# Designing a minibinder against RuvC

The target is crossover junction endodeoxyribonuclease RuvC, from Bacteria candidate phyla.

Target sequence: MNVIGFDPSLSQTGYAIVNAEKQEIVSAGVIKTKSSNDLNERIFEIYKNSKEILGKYKIDHSAFEESFYHKNVRTSNLLSQVRTALIISCMEQNMTVSLFSANNIKKCITGRGHASKEQVLYMVKQIFHLTENVPDDVSDALAVAYTFIMRS

Starting binder: MIEELKEVLELQKKMLEAAEKAEANPGDKEAKEKLVALAKTVIEKFPNSKSNVVLAMRQKAIPMIKENLTPEEAAEMHELNIRYLERQIKRLSQ

Co-folded model of the target and the binder:
């Protein structure tokens, strides 16, 4: 059983595909878009690129963070739009869609629902035995995928 | 190896029991000390395991010692770990 977790972002969307039974990373990476492109073009690029990635692997489940909190409400809205595009691409491939609160993700990883981002990233690297330069976006996507594995 | 998972599961159950006792009795130092001792046991078990699940459980026990999780936080985490380990053991026992 393979699950994909996402860390939505206009510029650098992180993704991680994990085998649930082995807790092994099947594939992980970042979807990049050009900041010079129009917002809707960037969202469409994310959708197209995610669809291509999803077509390369047998994936049964997708996982997302439920809500995005930012001081800037516009940024929160943009992340929700990116997440929606990713959800559509997952549903087209007949994946289940699971949403987890930031609190539940943090509890799952560290034991504390209000852990810092740094604490979560540190623990994700320990859990998956990451020894090199792994982008923070990939580590965030792994945290979401791991939460699905533990809670399902 | 399924045997390693079973041993880690039993440790998680003992840790849940200790956390629940500490939650029910604030100031019970013996229950908190038992929780810490069990966490150290998990950290030291199977250092060369080929199971990513076993290795991950070892890593997850380190912050319990260093971060001083509350009894409530510890109980929730151990319940989650137990449910997951039971699912894995059941799947491997098919």
């Amino acid at each position: 059983m393979n699950v994909i977790g996402f860390d939505p972002s206009l510029s650098q969307t992180g993704y991680a595909i994990v085998n649930a039974e082995k807790q092994e990373i099947v594939s992980a990476g970042v979807i990049k878009t050009k900041s010079s492109n129009d917002l809707n073009e960037r969202i469409f690029e994310i959708y197209k690129n995610s669809k291509e990635i999803l077509g390369k692997y047998k994936i049964d489940h997708s996982a997302f963070e439920e809500s995005f909190y930012h001081k800037n409400v516009r940024t929160s809205n943009l992340l929700s739009q990116v997440r929606t595009a990713l959800i559509i691409s997952c549903m087209e491939q007949n994946m289940t869609v699971s949403l987890f609160s930031a609190n539940n993700i943090k509890k799952c990883i560290t034991g504390r629902g209000h852990a810092s981002k740094e604490q979560v990233l540190y623990m994700v690297k320990q859990i998956f035995h990451l020894t090199e330069n792994v982008p923070d976006d990939v580590s965030d996507a792994l945290a979401v995928a791991y939460t699905f594995i533990m809670r399902s | 190896m399924i045997e390693e998972l079973k041993e880690v599961l039993e440790l998680q159950k003992k840790m849940l029991e200790a956390a629940e006792k500490a939650e029910a009795n604030p100031g019970d130092k013996e229950a908190k000390e038992k929780l810490v001792a069990l966490a150290k046991t998990v950290i030291e078990k199977f250092p060369n395991s080929k199971s990513n699940v076993v290795l991950a459980m070892r890593q997850k026990a380190i912050p319990m010692i260093k971060e001083n999780l509350t009894p409530e936080e510890a109980a929730e985490m151990h319940e989650l770990n137990i449910r997951y380990l039971e699912r894995q053991i059941k799947r491997l026992s098919q």

All structures and outcomes here are computed predictions, plausible but not verified by measurement.

## Candidate 1: glutamate 23 to isoleucine, arginine 91 to lysine

What follows from changing binder helices 1 and 4?

Prediction: Predicted affinity is higher, making this the current lead. Binder Lys91 forms a salt bridge with target Glu21, where arginine only packed. Binder position 23 makes no lasting contact either way. Charge pairing may help, but neither change is tested alone.

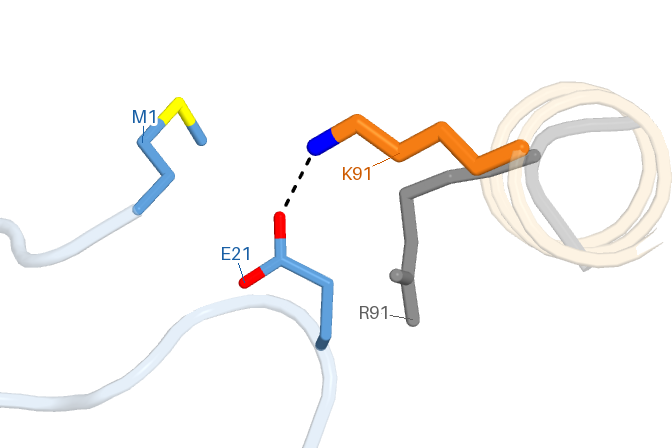
Arginine 91 to lysine near target Met1 and Glu21, with the old side chain gray, the new orange and target residues blue. These views use one predicted model apiece and draw its polar contacts as dashes; the description keeps to bonds found in a majority of the models.

## Candidate 2: valine 53 to threonine

Does a hydroxyl matter here on helix 3?

Prediction: Predicted affinity is about the same, so valine stays. Valine rests against target Gln23, while the similarly sized threonine only grazes it and Glu21.

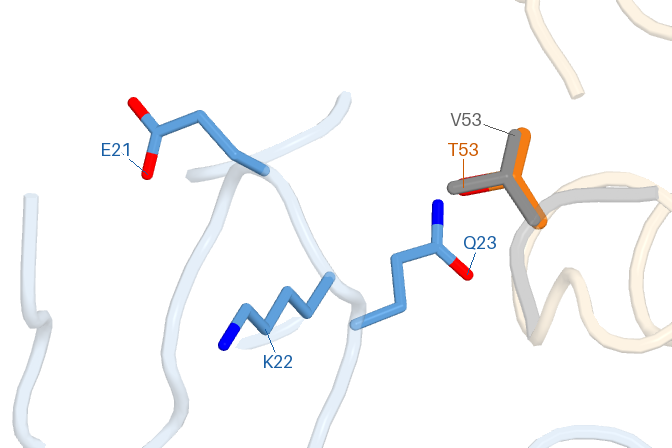
Valine 53 to threonine beside target Glu21, Lys22 and Gln23.

## Candidate 3: isoleucine 23 to valine, glutamine 88 to valine

How do two valines fare?

Prediction: This candidate is predicted to bind more tightly and becomes the current lead. On helix 4, Val88 packs against target Glu21, which glutamine only brushed. Binder position 23 remains outside the interface. The added packing may contribute, though the credit cannot be divided.

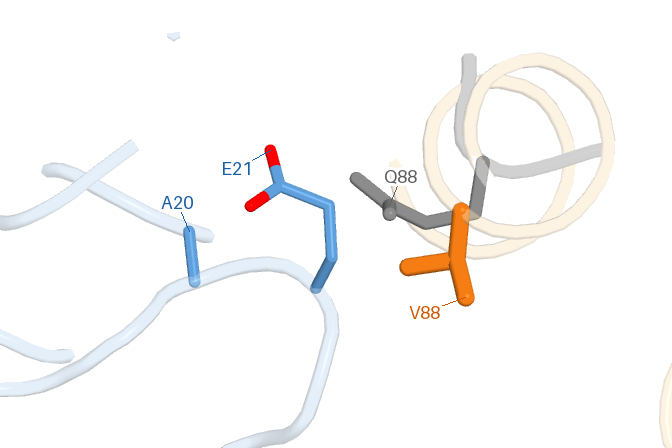
Glutamine 88 to valine beside target Ala20 and Glu21.

## Candidate 4: proline 63 to phenylalanine

What does an aromatic ring do on helix 3?

Prediction: The change is predicted to strengthen binding and joins the current lead. Proline touched only target Met123, whereas phenylalanine also reaches Thr110 and Tyr122. The ring probably covers more nonpolar surface, and removing proline may steady the helix.

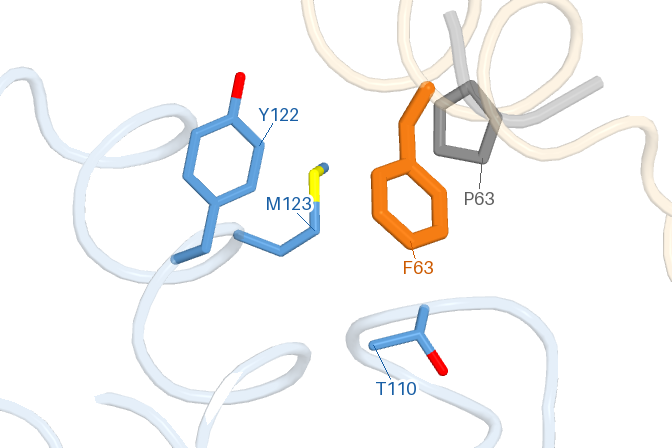
Proline 63 to phenylalanine among target Thr110, Tyr122 and Met123.

## Candidate 5: glutamate 73 to tyrosine, leucine 80 to aspartate

What if a negative charge moves along helix 4?

Prediction: Predicted affinity is lower, and neither change is kept. Tyr73 adds packing against target Lys107 but loses the salt bridge to Arg112. Asp80 gains one with target Arg151, where leucine simply packed, but this apparently does not compensate.

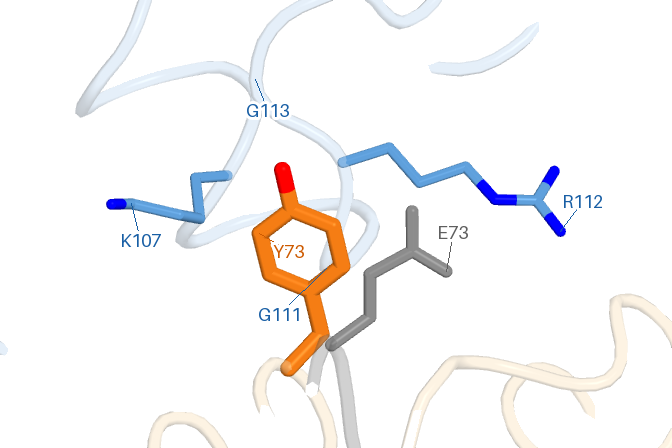
Glutamate 73 to tyrosine near target Lys107, Gly111 and Arg112.

## Candidate 6: valine 8 to leucine, leucine 80 to isoleucine

How do two conservative swaps compare?

Prediction: Modelled binding is similar, and the current lead stands. Position 8, on helix 1, has no stable target contact. Ile80 extends leucine's packing from target Arg151 to Cys108 and Met150, without evident benefit.

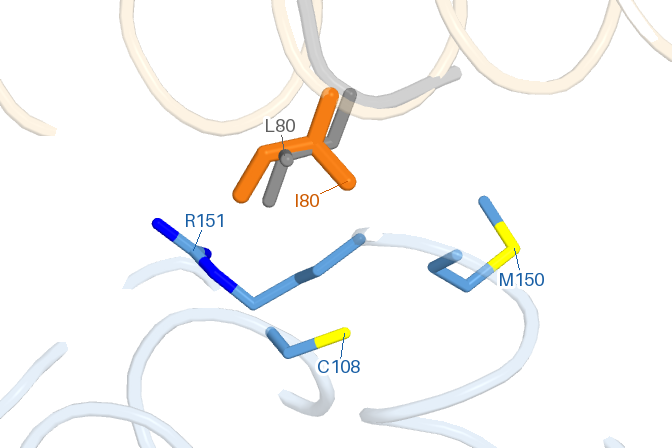
Leucine 80 to isoleucine among target Cys108, Met150 and Arg151.

## Candidate 7: lysine 60 to alanine, glutamate 67 to phenylalanine

What if two charged helix 3 residues become nonpolar?

Prediction: The pair is predicted to weaken binding and is dropped. Ala60 loses lysine's hydrogen bond to target Tyr146. Phe67 trades a salt bridge with target Arg112 and a hydrogen bond with Gln119 for packing against Gln119 and Tyr122. Either change could be responsible.

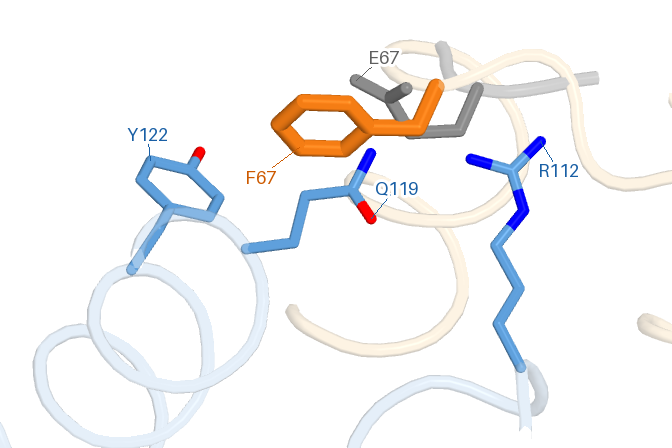
Glutamate 67 to phenylalanine near target Arg112, Gln119 and Tyr122.

## Candidate 8: tyrosine 84 to threonine

How does a smaller residue fare on helix 4?

Prediction: This candidate is predicted to bind more weakly, so tyrosine stays. Tyr84 hydrogen bonds to the backbone of target Ala20 and lies against Ile149 and Met150. Threonine retains only the Met150 contact, probably because it is too short.

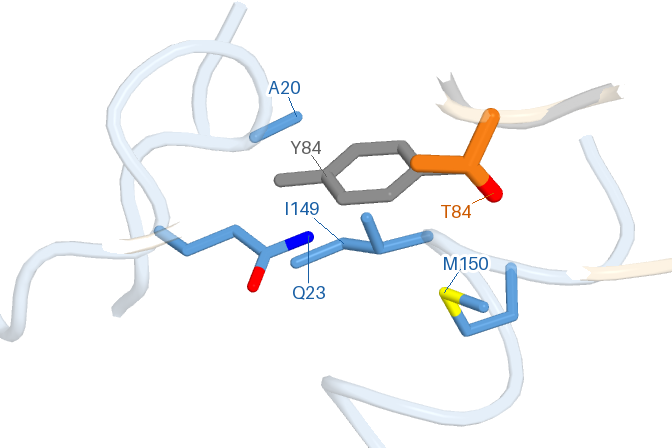
Tyrosine 84 to threonine near target Ala20, Ile149 and Met150.

## Candidate 9: phenylalanine 63 to tryptophan, glutamate 73 to glutamine

What comes of a larger ring and a neutral amide?

Prediction: Predicted affinity is much lower, and both are discarded. The binder shifts, with Trp63 leaving target Tyr122 and meeting Arg112 and Gln119. Gln73 loses glutamate's contacts, including the salt bridge to target Arg112, and binder Asn52 loses its hydrogen bonds. Added bulk, lost charge or both may cause the shift.

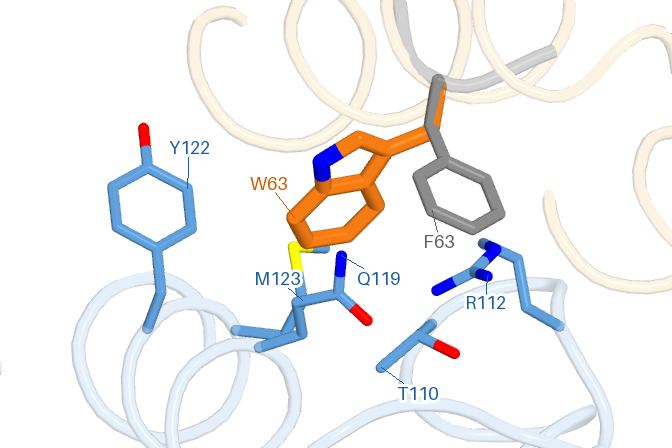
Phenylalanine 63 to tryptophan near target Thr110, Arg112, Gln119, Tyr122 and Met123, with the old binder overlaid on the new pose.

## Candidate 10: leucine 55 to serine, leucine 69 to alanine

What happens when two leucines shrink?

Prediction: Expected affinity hardly moves, and the leucines stay. On helix 3, Ser55 replaces packing against target His129 with a hydrogen bond. Ala69, in the following loop, only skims target Arg112, where leucine packed.

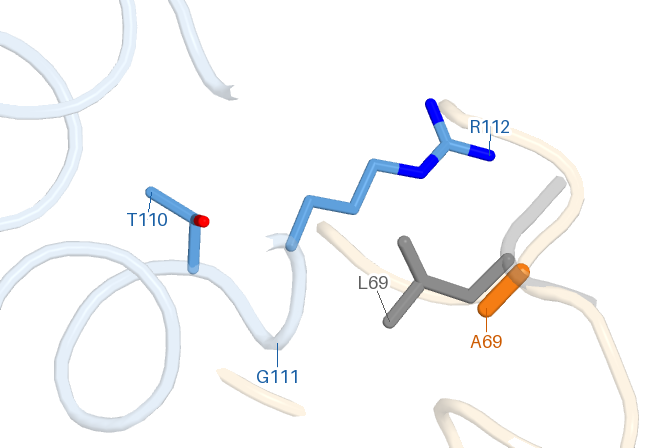
Leucine 69 to alanine beside target Thr110, Gly111 and Arg112.

## Candidate 11: alanine 56 to glutamine, leucine 69 to phenylalanine

How do helix 3 and the loop respond to larger residues?

Prediction: Binding is predicted to weaken, so the current lead stands. Gln56 keeps alanine's contact with target Ile127 and adds hydrogen bonds to Gln23 and Tyr146. Phe69 touches target Gly111 as well as Arg112. However, binder Glu76 loses its salt bridge to target Arg151, so the bulk may disturb other contacts.

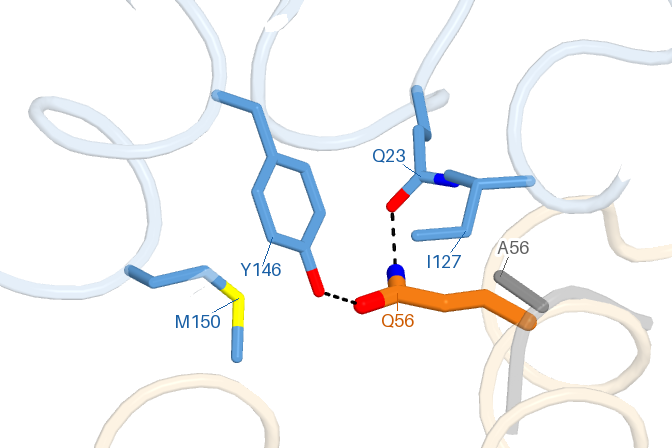
Alanine 56 to glutamine among target Gln23, Ile127 and Tyr146.

## Candidate 12: arginine 87 to tyrosine

What if a ring replaces this helix 4 charge?

Prediction: Predicted affinity is essentially unchanged, and arginine stays. Arg87 hydrogen bonds to the target backbone at Ile149, Met150 and Ser152. Tyrosine instead packs against target Ala20 and Glu21 and hydrogen bonds to the latter, apparently an even trade.

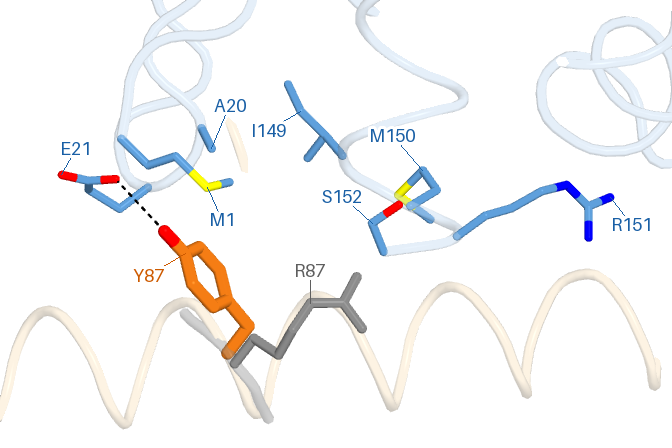
Arginine 87 to tyrosine near target Ala20, Glu21, Ile149, Met150 and Ser152.

## Candidate 13: leucine 55 to threonine

Does a smaller, polar residue matter here?

Prediction: The candidate is predicted to bind about as tightly, and leucine is retained. Both side chains rest against target His129, suggesting a tolerant position.

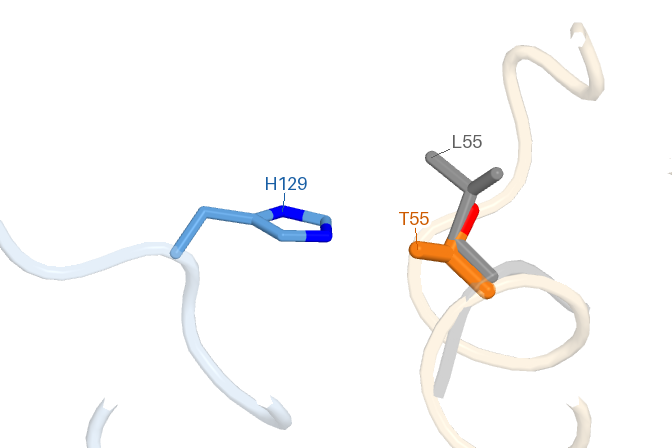
Leucine 55 to threonine beside target His129.

## Candidate 14: phenylalanine 63 to tyrosine, tyrosine 84 to leucine

What follows from changing two aromatic residues?

Prediction: Predicted affinity is lower, and neither change is kept. Tyr63 preserves phenylalanine's packing partners. Leu84 keeps target Met150 but loses Ile149 and the Ala20 hydrogen bond, as threonine did, making position 84 the likelier cause.

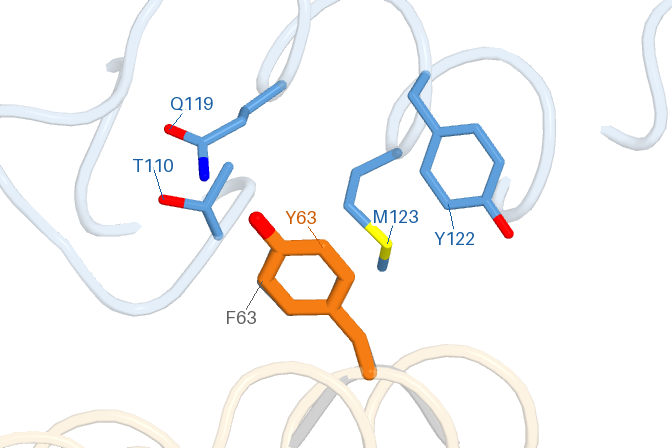
Phenylalanine 63 to tyrosine among target Thr110, Tyr122 and Met123.

## Candidate 15: lysine 60 to tryptophan, leucine 69 to tyrosine

How do two additional aromatic residues fare?

Prediction: This candidate is predicted to bind more weakly and is set aside. Trp60 packs against target Cys108, Ile109, Thr110, Met123 and Ile127 but loses the Tyr146 hydrogen bond. Tyr69 keeps target Arg112 and adds Gly111 and a hydrogen bond to the Thr110 backbone. Broader packing may not replace lysine's polar contact.

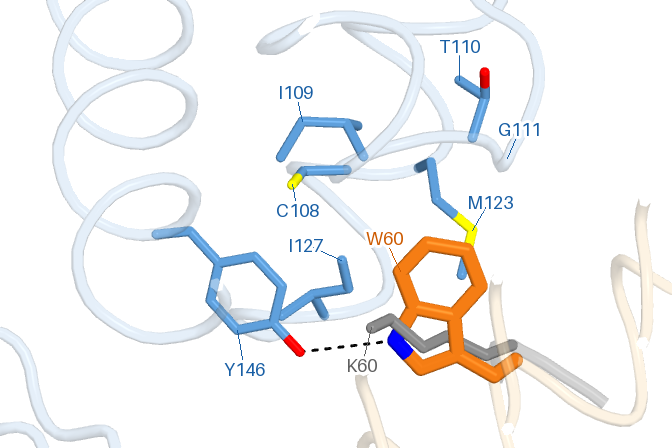
Lysine 60 to tryptophan near target Cys108, Thr110, Met123, Ile127 and Tyr146.

## Candidate 16: glutamate 67 to phenylalanine

What does this change do alone?

Prediction: Computed affinity is about level, and glutamate stays. Phe67 keeps its backbone hydrogen bond to target Arg112 but loses the salt bridge and the Gln119 hydrogen bond. This tolerance points to the loss of binder Lys60 as the likely problem in candidate 7.

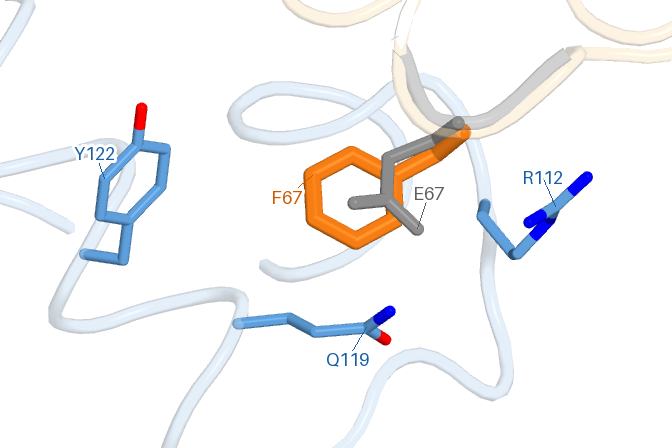
Glutamate 67 to phenylalanine beside target Arg112, Gln119 and Tyr122.

## Candidate 17: valine 53 to leucine, glutamine 59 to aspartate

What do added bulk and charge do on helix 3?

Prediction: Together they are predicted to weaken binding and are dropped. Leu53 packs against target Lys22 and Gln23, which valine only grazes in the current lead. Asp59 keeps glutamine's contact with target Gln126. These contacts do not explain the result.

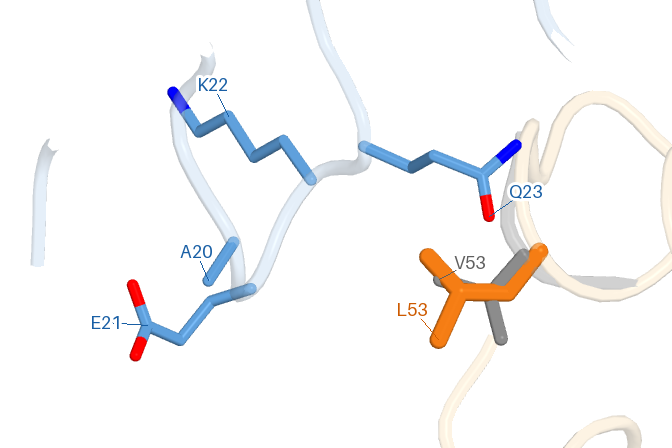
Valine 53 to leucine beside target Lys22 and Gln23.

## Candidate 18: asparagine 52 to tyrosine, glutamate 76 to leucine

What if helices 3 and 4 become more hydrophobic?

Prediction: Predicted affinity is lower, so the current lead stands. Tyr52 packs against target Gln23, Glu24 and His129 but loses asparagine's hydrogen bonds to the Lys22 and Gln23 backbone. Leu76 touches target Lys107, giving up salt bridges to it and Arg151. Either polar loss could matter.

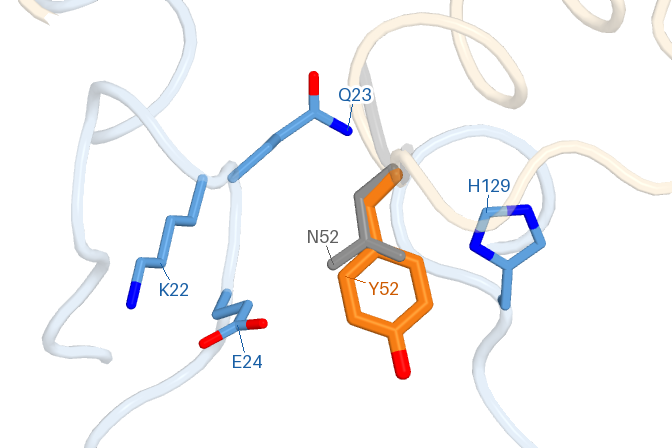
Asparagine 52 to tyrosine near target Lys22, Gln23, Glu24 and His129.

## The final design

Candidate 4 ranks best overall, with much higher predicted affinity than the start. It carries glutamate 23 to valine, proline 63 to phenylalanine, glutamine 88 to valine and arginine 91 to lysine.

Final binder: MIEELKEVLELQKKMLEAAEKAVANPGDKEAKEKLVALAKTVIEKFPNSKSNVVLAMRQKAIFMIKENLTPEEAAEMHELNIRYLERVIKKLSQ

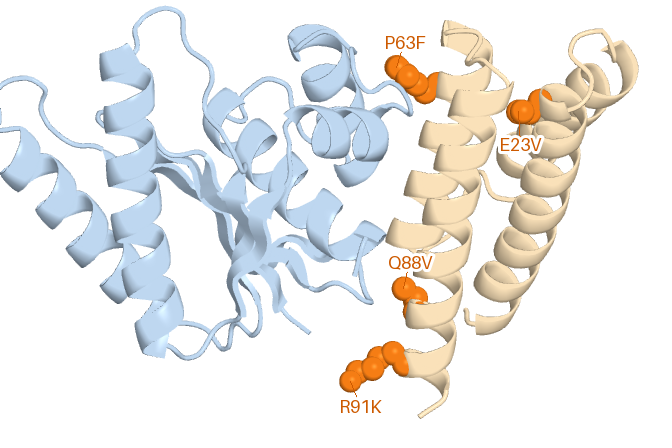
The final complex, with the target pale blue, the binder pale orange and side chains that differ from the start as orange spheres.

## What this target wants from a binder

The predictions favor two aromatic anchors on binder helices 3 and 4: Phe63 against target Thr110, Tyr122 and Met123, and Tyr84 spanning target Ala20, Ile149 and Met150. Each is supported by a change tested alone.

Paired changes give less certain support to the binder's polar residues: Asn52 for the target backbone at Lys22 and Gln23, Lys60 for target Tyr146, and acidic Glu73 and Glu76 for target Arg112, Lys107 and Arg151. The same caution applies to Val88 and Lys91 beside target Glu21. Binder positions 55, 67 and 87 appear more tolerant.

The predictions disfavor shrinking position 84, replacing Lys60 and, most strongly, combining tryptophan at 63 with glutamine at 73. Larger side chains often add contacts without raising predicted affinity, particularly when existing hydrogen bonds or salt bridges are lost.